# Fitting a minibinder around an exposed phenylalanine

A phenylalanine juts from a helix of our target, a bacterial DUF190 domain-containing protein, with a polar loop to one side and a tryptophan-bearing helix nearby. A 70-residue minibinder was modelled across this site. Every structure and binding effect described here was computed, not measured.

Target: MESNQEATRLRIYISNTDKFRHSLLSETLVFAARRYGLAGATVIRGSMGYGSSSVVHTTKFWEITDKLPVVVELVDEAPKIDRFLKGIRPWFDKIPTGCMITAEKVEIVLFKQGVKRKFFEL

Starting binder: MEDVSRFLRENYGMERIPYNEPSMIMLEADPSFTNDELREIAEKAYDMGYEMEAERMTYTILVAVSPRRD

Modelled complex:
Amino acid sequence: MESNQEATRLRIYISNTDKFRHSLLSETLVFAARRYGLAGATVIRGSMGYGSSSVVHTTKFWEITDKLPVVVELVDEAPKIDRFLKGIRPWFDKIPTGCMITAEKVEIVLFKQGVKRKFFEL
Amino acid sequence: MEDVSRFLRENYGMERIPYNEPSMIMLEADPSFTNDELREIAEKAYDMGYEMEAERMTYTILVAVSPRRD
């Protein structure tokens, strides 16, 4: 990934409570993105909203559980994004809740990787 | 990679997360595994030719395994 490069921005719209198997879907997506080597992943939490996958909820009498929209945003080169999507596709075939995935062409104006130095490492 | 997948599932009860990528396997592990236990498992995976990473999540431990790069 370099500055002034065309990229794909992927946005995965789910709920903060969605699970795949026993794990939160948002956490599983970020873990997979990092392990796959995508340049970054951001979880954006909505304070309020709805969509095909988001439902304003009522909970049990004595409990309040907030189901909020979450967007997992990924930016990388189109081939990497396409390959990542193929990897995770089975998860979305199995979850019972609705979801939406959008892809958008963007230009990376600046990409700067941080540099960390270990003590006494030159 | 079927050898390390079978090893993790059969000896440690990990459950495979389907992921369509031939160079990586993902699994869920029970959250009761200690960090020391995870390190010992990772060392065994390394001896088999694989790098293992694990991260504690809200309800589970997520595990990823890929071929050793050296």
């Amino acid at each position: 990934m370099e500055s002034n490069q065309e990229a794909t921005r992927l946005r995965i719209y789910i709920s903060n409570t969605d699970k795949f198997r026993h794990s939160l879907l948002s956490e599983t997506l970020v873990f997979a993105a990092r392990r796959y080597g995508l340049a970054g992943a951001t979880v954006i939490r909505g304070s309020m909203g709805y969509g095909s996958s988001s439902v304003v909820h009522t909970t049990k009498f004595w409990e309040i559980t907030d189901k909020l929209p979450v967007v997992v945003e990924l930016v990388d080169e189109a081939p990497k994004i396409d390959r990542f999507l193929k990897g995770i596709r089975p998860w979305f075939d199995k979850i019972p809740t609705g979801c939406m995935i959008t892809a958008e062409k963007v230009e990376i104006v600046l990409f700067k990787q941080g540099v960390k130095r270990k003590f006494f490492e030159l | 990679m079927e050898d390390v997948s079978r090893f993790l599932r059969e000896n440690y009860g990990m459950e495979r997360i389907p992921y369509n990528e031939p160079s990586m396997i993902m699994l869920e592990a029970d959250p009761s595994f200690t960090n020391d236990e995870l390190r010992e498992i990772a060392e065994k995976a390394y001896d088999m030719g694989y790098e293992m990473e694990a991260e504690r999540m809200t309800y589970t431990i997520l595990v990823a395994v890929s071929p050793r790069r050296d």

The binder's strands covered that phenylalanine, target Phe31, while a long binder loop ran past target Trp91. Each binder mutant was compared with its parent, the best design up to that point.

## The loop beside Phe31

Met57Lys replaced a methionine that rested against target Glu27 and Phe31. The prediction marked it as strongly affinity-reducing. No reliable pose emerged, so a penalty for placing charge beside the ring was only a plausible guess.

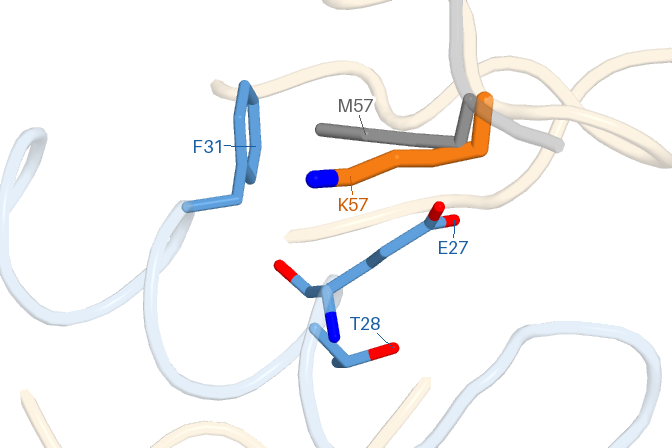
Met57Lys laid onto the parent's pose, with the old side chain gray, the new one orange, and target Glu27, Thr28 and Phe31 blue. The close-ups each come from a single predicted structure, whose polar contacts are dashed; a bond that most other predictions lack is treated as absent in the text.

Met57Thr put a short, branched residue in the same spot. Predicted association was disfavored relative to the parent. Threonine still reached target Glu27 but lost Phe31, suggesting that methionine's long nonpolar chain was useful for covering the ring.

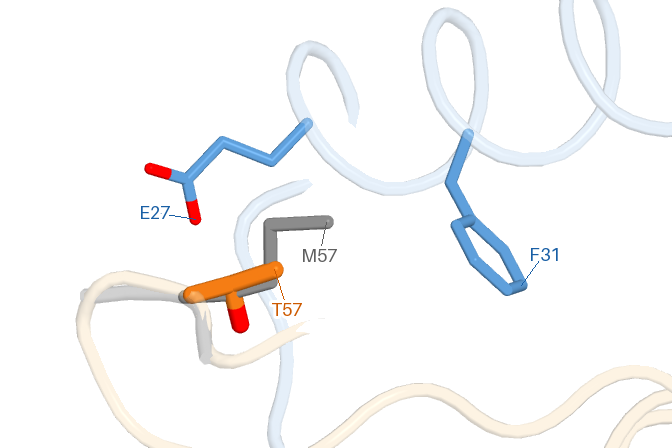
Met57Thr beside target Glu27 and Phe31.

## Outside the contact surface

Pro22Glu changed a loop residue with no lasting target contact. Predicted binding was stronger, and this mutant became the parent. The glutamate made no steady contact either, but binder Glu21 now leaned on target Arg83, and binder Met24 on target Ala32. Removing the rigid proline may have let the loop settle differently.

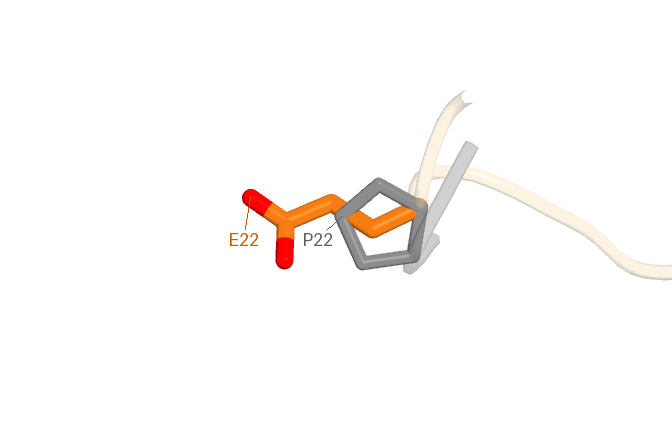
Pro22Glu, with no target residue near enough to draw.

Asp47Glu lengthened a side chain on the binder's second helix, clear of the target. It likely tied with the parent on computed binding and was not kept. The glutamate preserved the charge and also stayed out of contact.

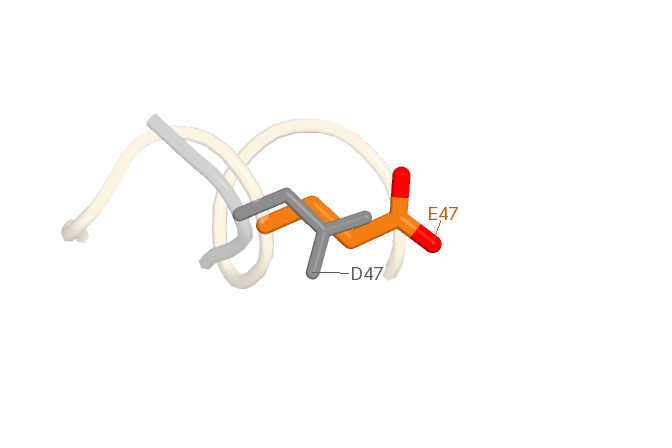
Asp47Glu, with no target residue in drawing range.

## Where the strands meet polar residues

Glu53Gln + Ala64Asp altered a glutamate salt-bridged to target Arg34 and Arg35, and an alanine lying against target Phe31 and Arg35. The pair was predicted to reduce affinity. Binder Gln53 hydrogen-bonded to target Arg35, and binder Asp64 formed a salt bridge with it. That bridge may not have repaid the lost ones or the cost of a carboxylate against Phe31.

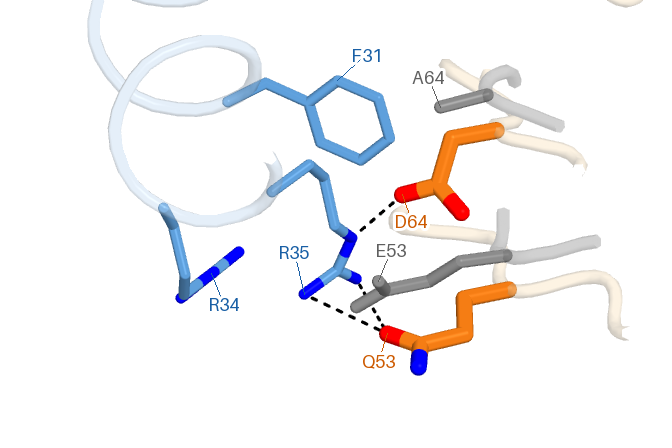
Glu53Gln + Ala64Asp with target Phe31, Arg34 and Arg35.

Glu28His replaced a glutamate that touched target Arg21 and hydrogen-bonded to the backbone and side chains of target His22 and Ser23. Modelled association was less favorable than the parent's. Histidine lay against His22 and Ser23 without those bonds, and binder Thr60 lost its own bond to Ser23. The ring probably fitted this polar loop poorly.

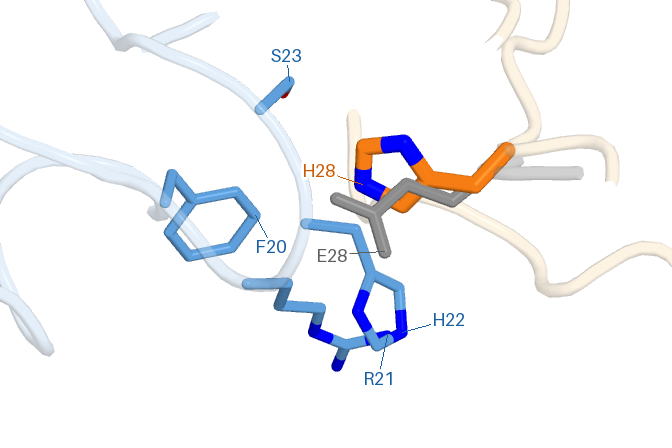
Glu28His beside target Phe20, Arg21, His22 and Ser23.

## Binder loops across the site

In Asn20Glu + Met24Phe, the old asparagine touched target Pro90 and shared a backbone hydrogen bond with target Gly87, while the methionine lay on target Ala32 and Arg35. Computed binding was stronger, and both mutations were carried forward. Binder Glu20 kept the same contacts, whereas binder Phe24 added target Tyr36. Aromatic packing was a plausible explanation, though neither mutation was tested alone.

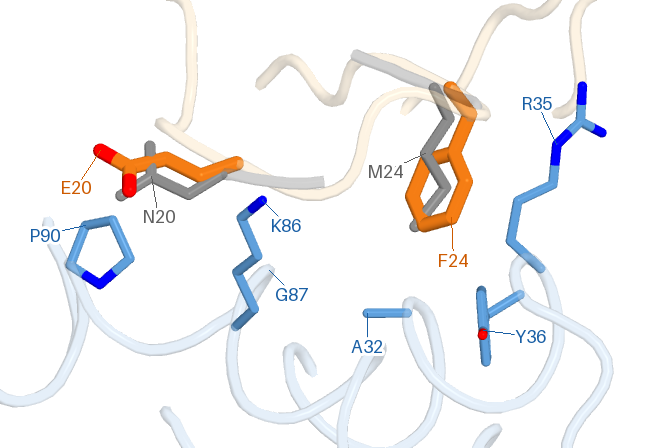
Asn20Glu + Met24Phe with target Ala32, Arg35, Tyr36, Gly87 and Pro90.

Met57Lys was then tried in this parent, whose methionine still covered target Glu27 and Phe31. It likely lost on predicted binding. This time lysine was modelled touching both residues, suggesting that reach was insufficient and that a nonpolar tip suited the spot better.

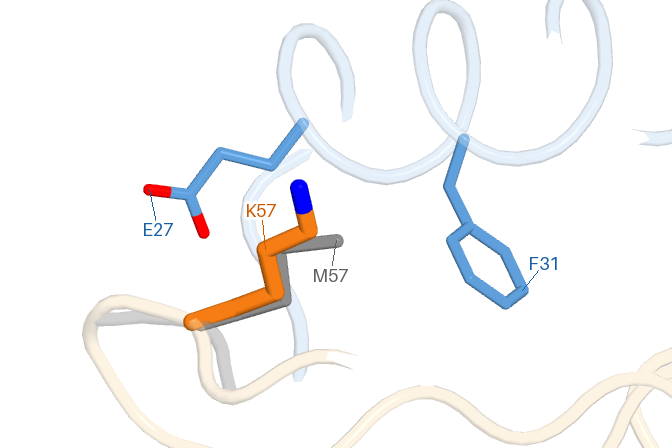
Met57Lys against target Glu27 and Phe31.

Arg16Tyr + Ile17Leu + Val63Tyr changed an arginine grazing target Arg21, an isoleucine resting on target Phe20 and Trp91, and a valine grazing target Phe31. The set was computed to be affinity-reducing. Binder Leu17 traded Trp91 for Arg21, binder Tyr16 bonded to Arg21 through its backbone, and binder Tyr63 stayed marginal. Losing the tryptophan contact may have contributed.

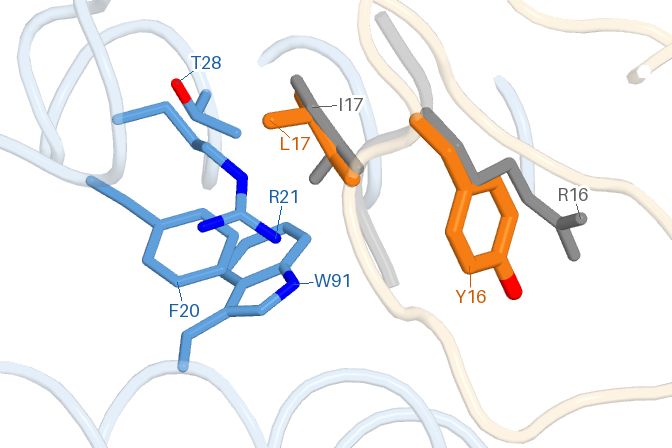
Arg16Tyr + Ile17Leu with target Phe20, Arg21, Thr28 and Trp91.

Glu15Val + Tyr19Val + Glu20Asn replaced a glutamate salt-bridged to target Arg21 and a tyrosine on target Phe84, Gly87 and Ile88, and restored the original asparagine beside Gly87. Predicted association was favored, making this the new parent. Binder Val15 still touched Arg21, Val19 lay on target Tyr36 and Gly87, and Asn20 kept the backbone bond. Binder Glu21 gained a hydrogen bond to Tyr36, and binder Glu28 took over the Arg21 bridge. Smaller residues may have let the loop reseat, but no single mutation could be credited.

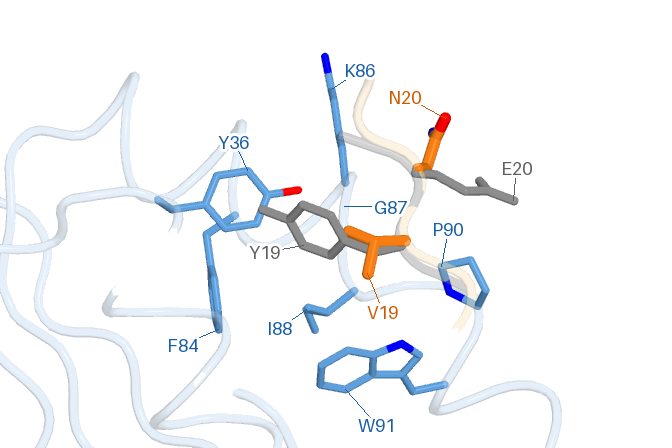
Tyr19Val + Glu20Asn near target Tyr36, Phe84, Gly87, Ile88 and Pro90.

Pro18Met replaced a proline that touched target Phe20 and bonded through its backbone to target Trp91. Expected binding was about the same, so proline stayed. Methionine reached target Tyr36, Gly87, Ile88 and Trp91, but binder Val19 and Ile17 gave up packing there. The loop seemed merely to redistribute its contacts.

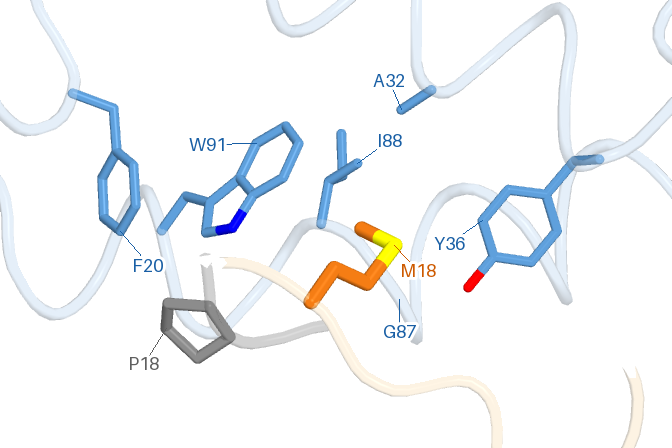
Pro18Met among target Phe20, Tyr36, Gly87, Ile88 and Trp91.

Met57Thr + Thr60Gly shortened the methionine over target Glu27 and Phe31 and removed a side chain that touched target His22 and hydrogen-bonded to Ser23. Against the parent, it likely lost on modelled binding. Binder Thr57 again missed Phe31, and binder Gly60 only brushed Ser23. Both losses could have mattered.

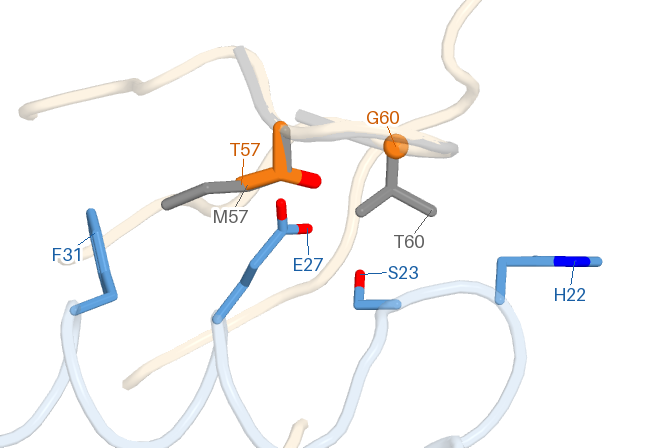
Met57Thr + Thr60Gly with target His22, Ser23, Glu27 and Phe31.

## Along the Phe31 helix

Ser23Met + Glu55Lys + Ala64Asp changed a binder serine hydrogen-bonded to target Arg83, a glutamate touching target Phe31 and paired with Arg34, and the alanine over target Phe31 and Arg35. The prediction classed it as affinity-reducing. Binder Met23 and Lys55 lost those polar links. Binder Asp64 bridged to Arg34 and Arg35, while binder Glu53 switched from Arg35 to Arg34. A lysine near arginines and an acid against the ring were both possible costs.

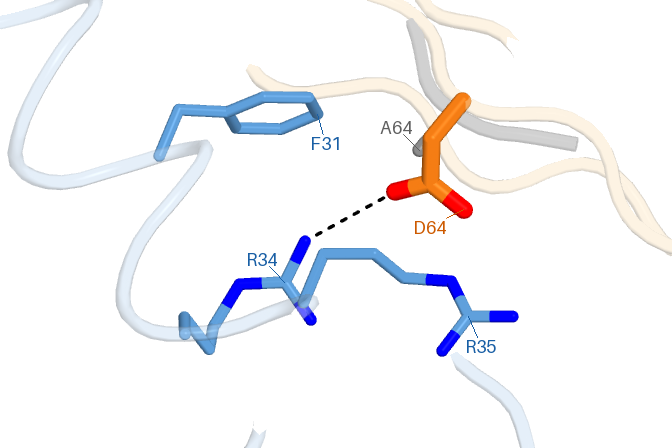
Ala64Asp beside target Phe31, Arg34 and Arg35.

Ile17Glu + Phe24Tyr added polarity where isoleucine met target Phe20 and Trp91, and where phenylalanine met target Arg35 and Tyr36. Computed association was disfavored relative to the parent. Binder Glu17 paired with target Arg21 but left Trp91. Binder Tyr24 gained a hydrogen bond to Tyr36 as binder Glu21 lost its own. The new polar links apparently failed to offset what they displaced.

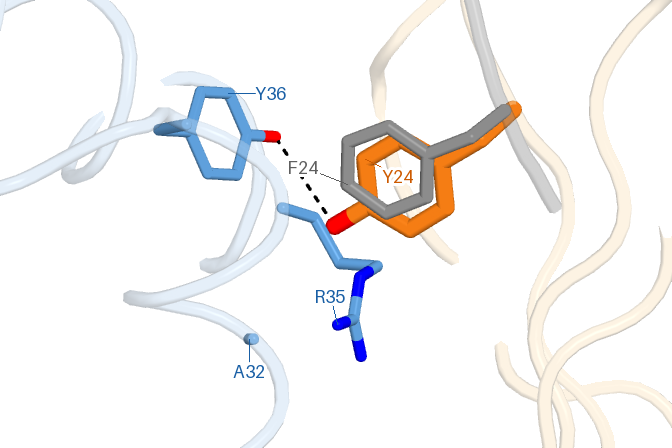
Phe24Tyr with target Ala32, Arg35 and Tyr36.

Glu21Asp + Met26Lys + Glu55Val altered a glutamate linked to target Tyr36 and Arg83, a methionine nestled among target Phe31, Ala32 and Trp91, and the glutamate paired with target Arg34. Predicted binding was far weaker. There was no trustworthy pose to inspect, though lysine in that hydrophobic patch was a reasonable suspect.

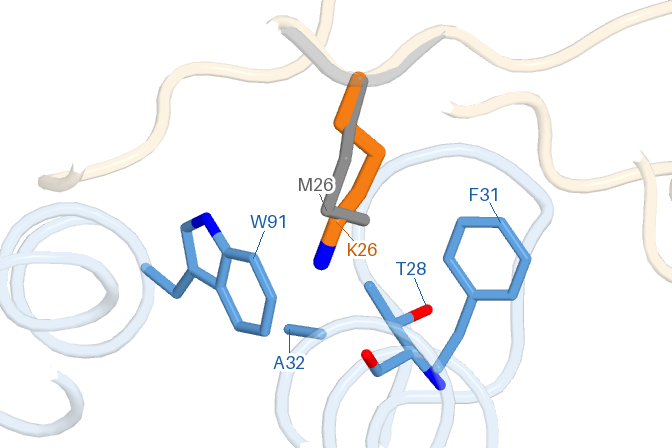
Met26Lys laid onto the parent's pose, with target Thr28, Phe31, Ala32 and Trp91.

## The target's polar loop

Glu28Asp + Leu62Met shortened the glutamate bonded to target Arg21, His22 and Ser23, and replaced a leucine on target Thr28 and Phe31. The pair likely lost to the parent on predicted binding. Binder Met62 kept leucine's contacts, while binder Asp28 retained only the Arg21 salt bridge. Lost hydrogen bonding was the likelier cause, although the mutations were not separated.

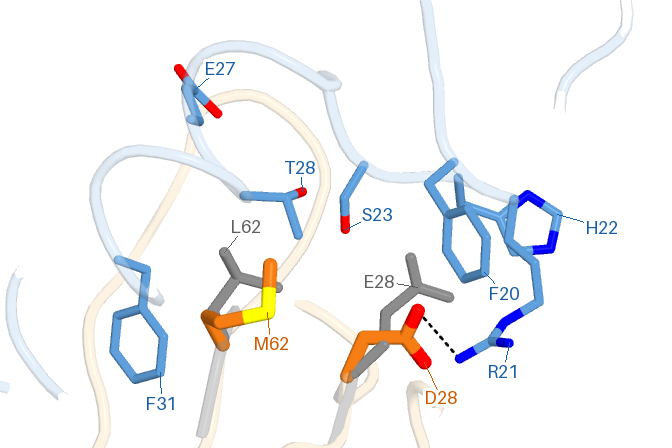
Glu28Asp + Leu62Met with target Arg21, His22, Ser23, Thr28 and Phe31.

Glu28Asn exchanged the same glutamate for an uncharged amide. It was predicted to be roughly affinity-neutral and was not adopted. Asparagine gave up the salt bridge but hydrogen-bonded to target Ser23 and the backbone of target Arg21. This suggested that hydrogen bonding mattered more here than negative charge.

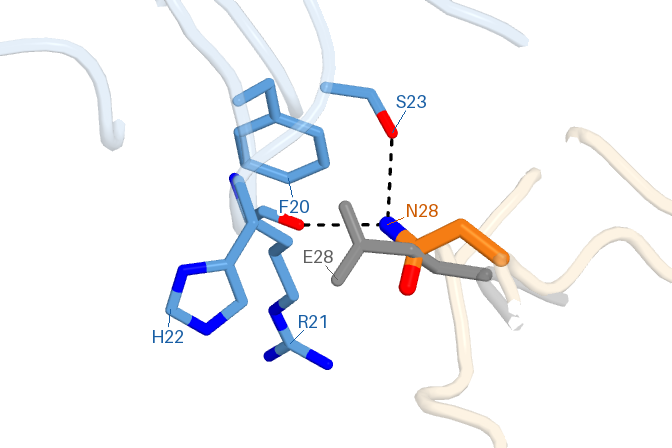
Glu28Asn beside target Phe20, Arg21, His22 and Ser23.

Val15Thr + Met26Thr + Glu28Val changed the valine on target Arg21, the methionine among target Phe31, Ala32 and Trp91, and the loop-binding glutamate. Modelled association was heavily disfavored. Binder Thr15 made no steady contact, Thr26 kept only Phe31, and Val28 merely skimmed target Arg21 and Ser23. Losing packing and hydrogen bonds together probably explained the large drop.

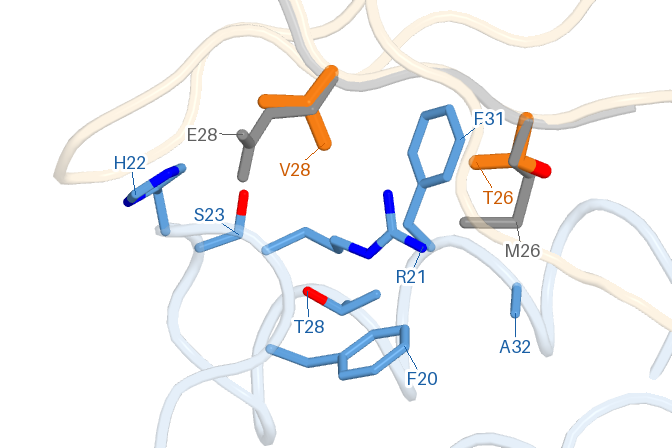
Met26Thr + Glu28Val with target Arg21, His22, Ser23, Phe31 and Ala32.

Glu28Arg reversed the charge facing target Arg21, His22 and Ser23. Computed binding was much weaker. The arginine touched only His22 and made none of glutamate's polar bonds, so its bulk and its positive charge near Arg21 were both likely liabilities.

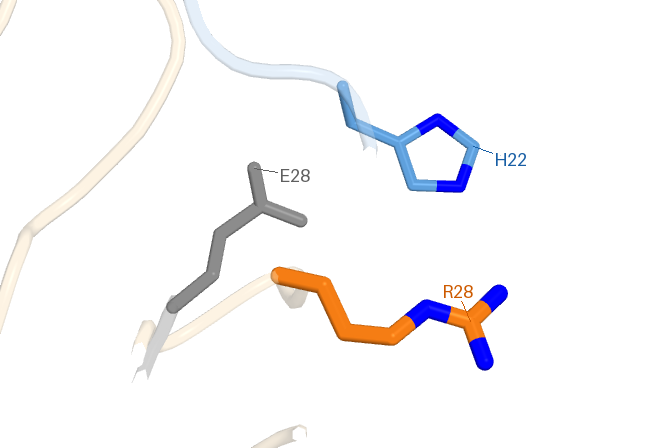
Glu28Arg beside target His22, with the parent laid onto the mutant's pose.

## What the target wants from a binder

The best design carried Glu15Val + Tyr19Val + Pro22Glu + Met24Phe. It had a confidently modelled interface and was predicted to bind far better than the starting binder.

Final binder: MEDVSRFLRENYGMVRIPVNEESFIMLEADPSFTNDELREIAEKAYDMGYEMEAERMTYTILVAVSPRRD

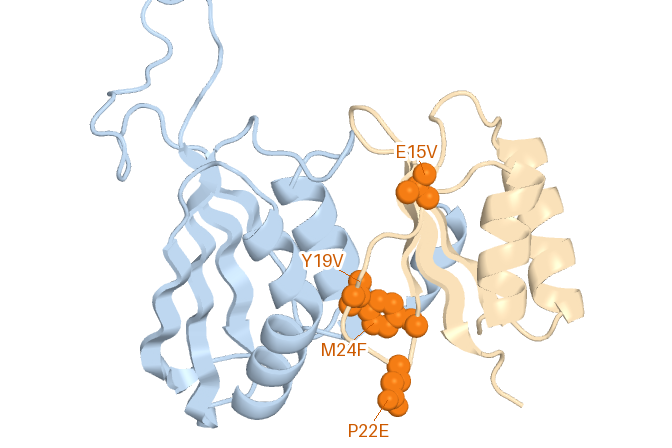
The final complex, with the target pale blue, the binder pale orange, and side chains that differ from the start as orange spheres.

The predictions favored nonpolar cover for target Phe31 and Trp91, supplied by binder Ile17, Met26, Met57, Leu62 and Ala64. Of these, only Met57 was changed alone, and it was preferred to both a shorter and a charged residue. At the target's polar loop, they favored a hydrogen-bonding glutamate or asparagine at binder position 28, with Thr60 alongside. Binder Glu21, Glu53 and Glu55 complemented target Arg83, Arg35 and Arg34, respectively.

All the predicted gains came from the binder's long loop: glutamate in place of proline at 22 and, within combined mutants, phenylalanine at 24 and valines at 15 and 19. The predictions disfavored designs that added charge against the target's aromatic rings, shortened the methionines covering them, or gave up position 28's hydrogen bonds. Extra salt bridges alone were no sign of stronger predicted binding.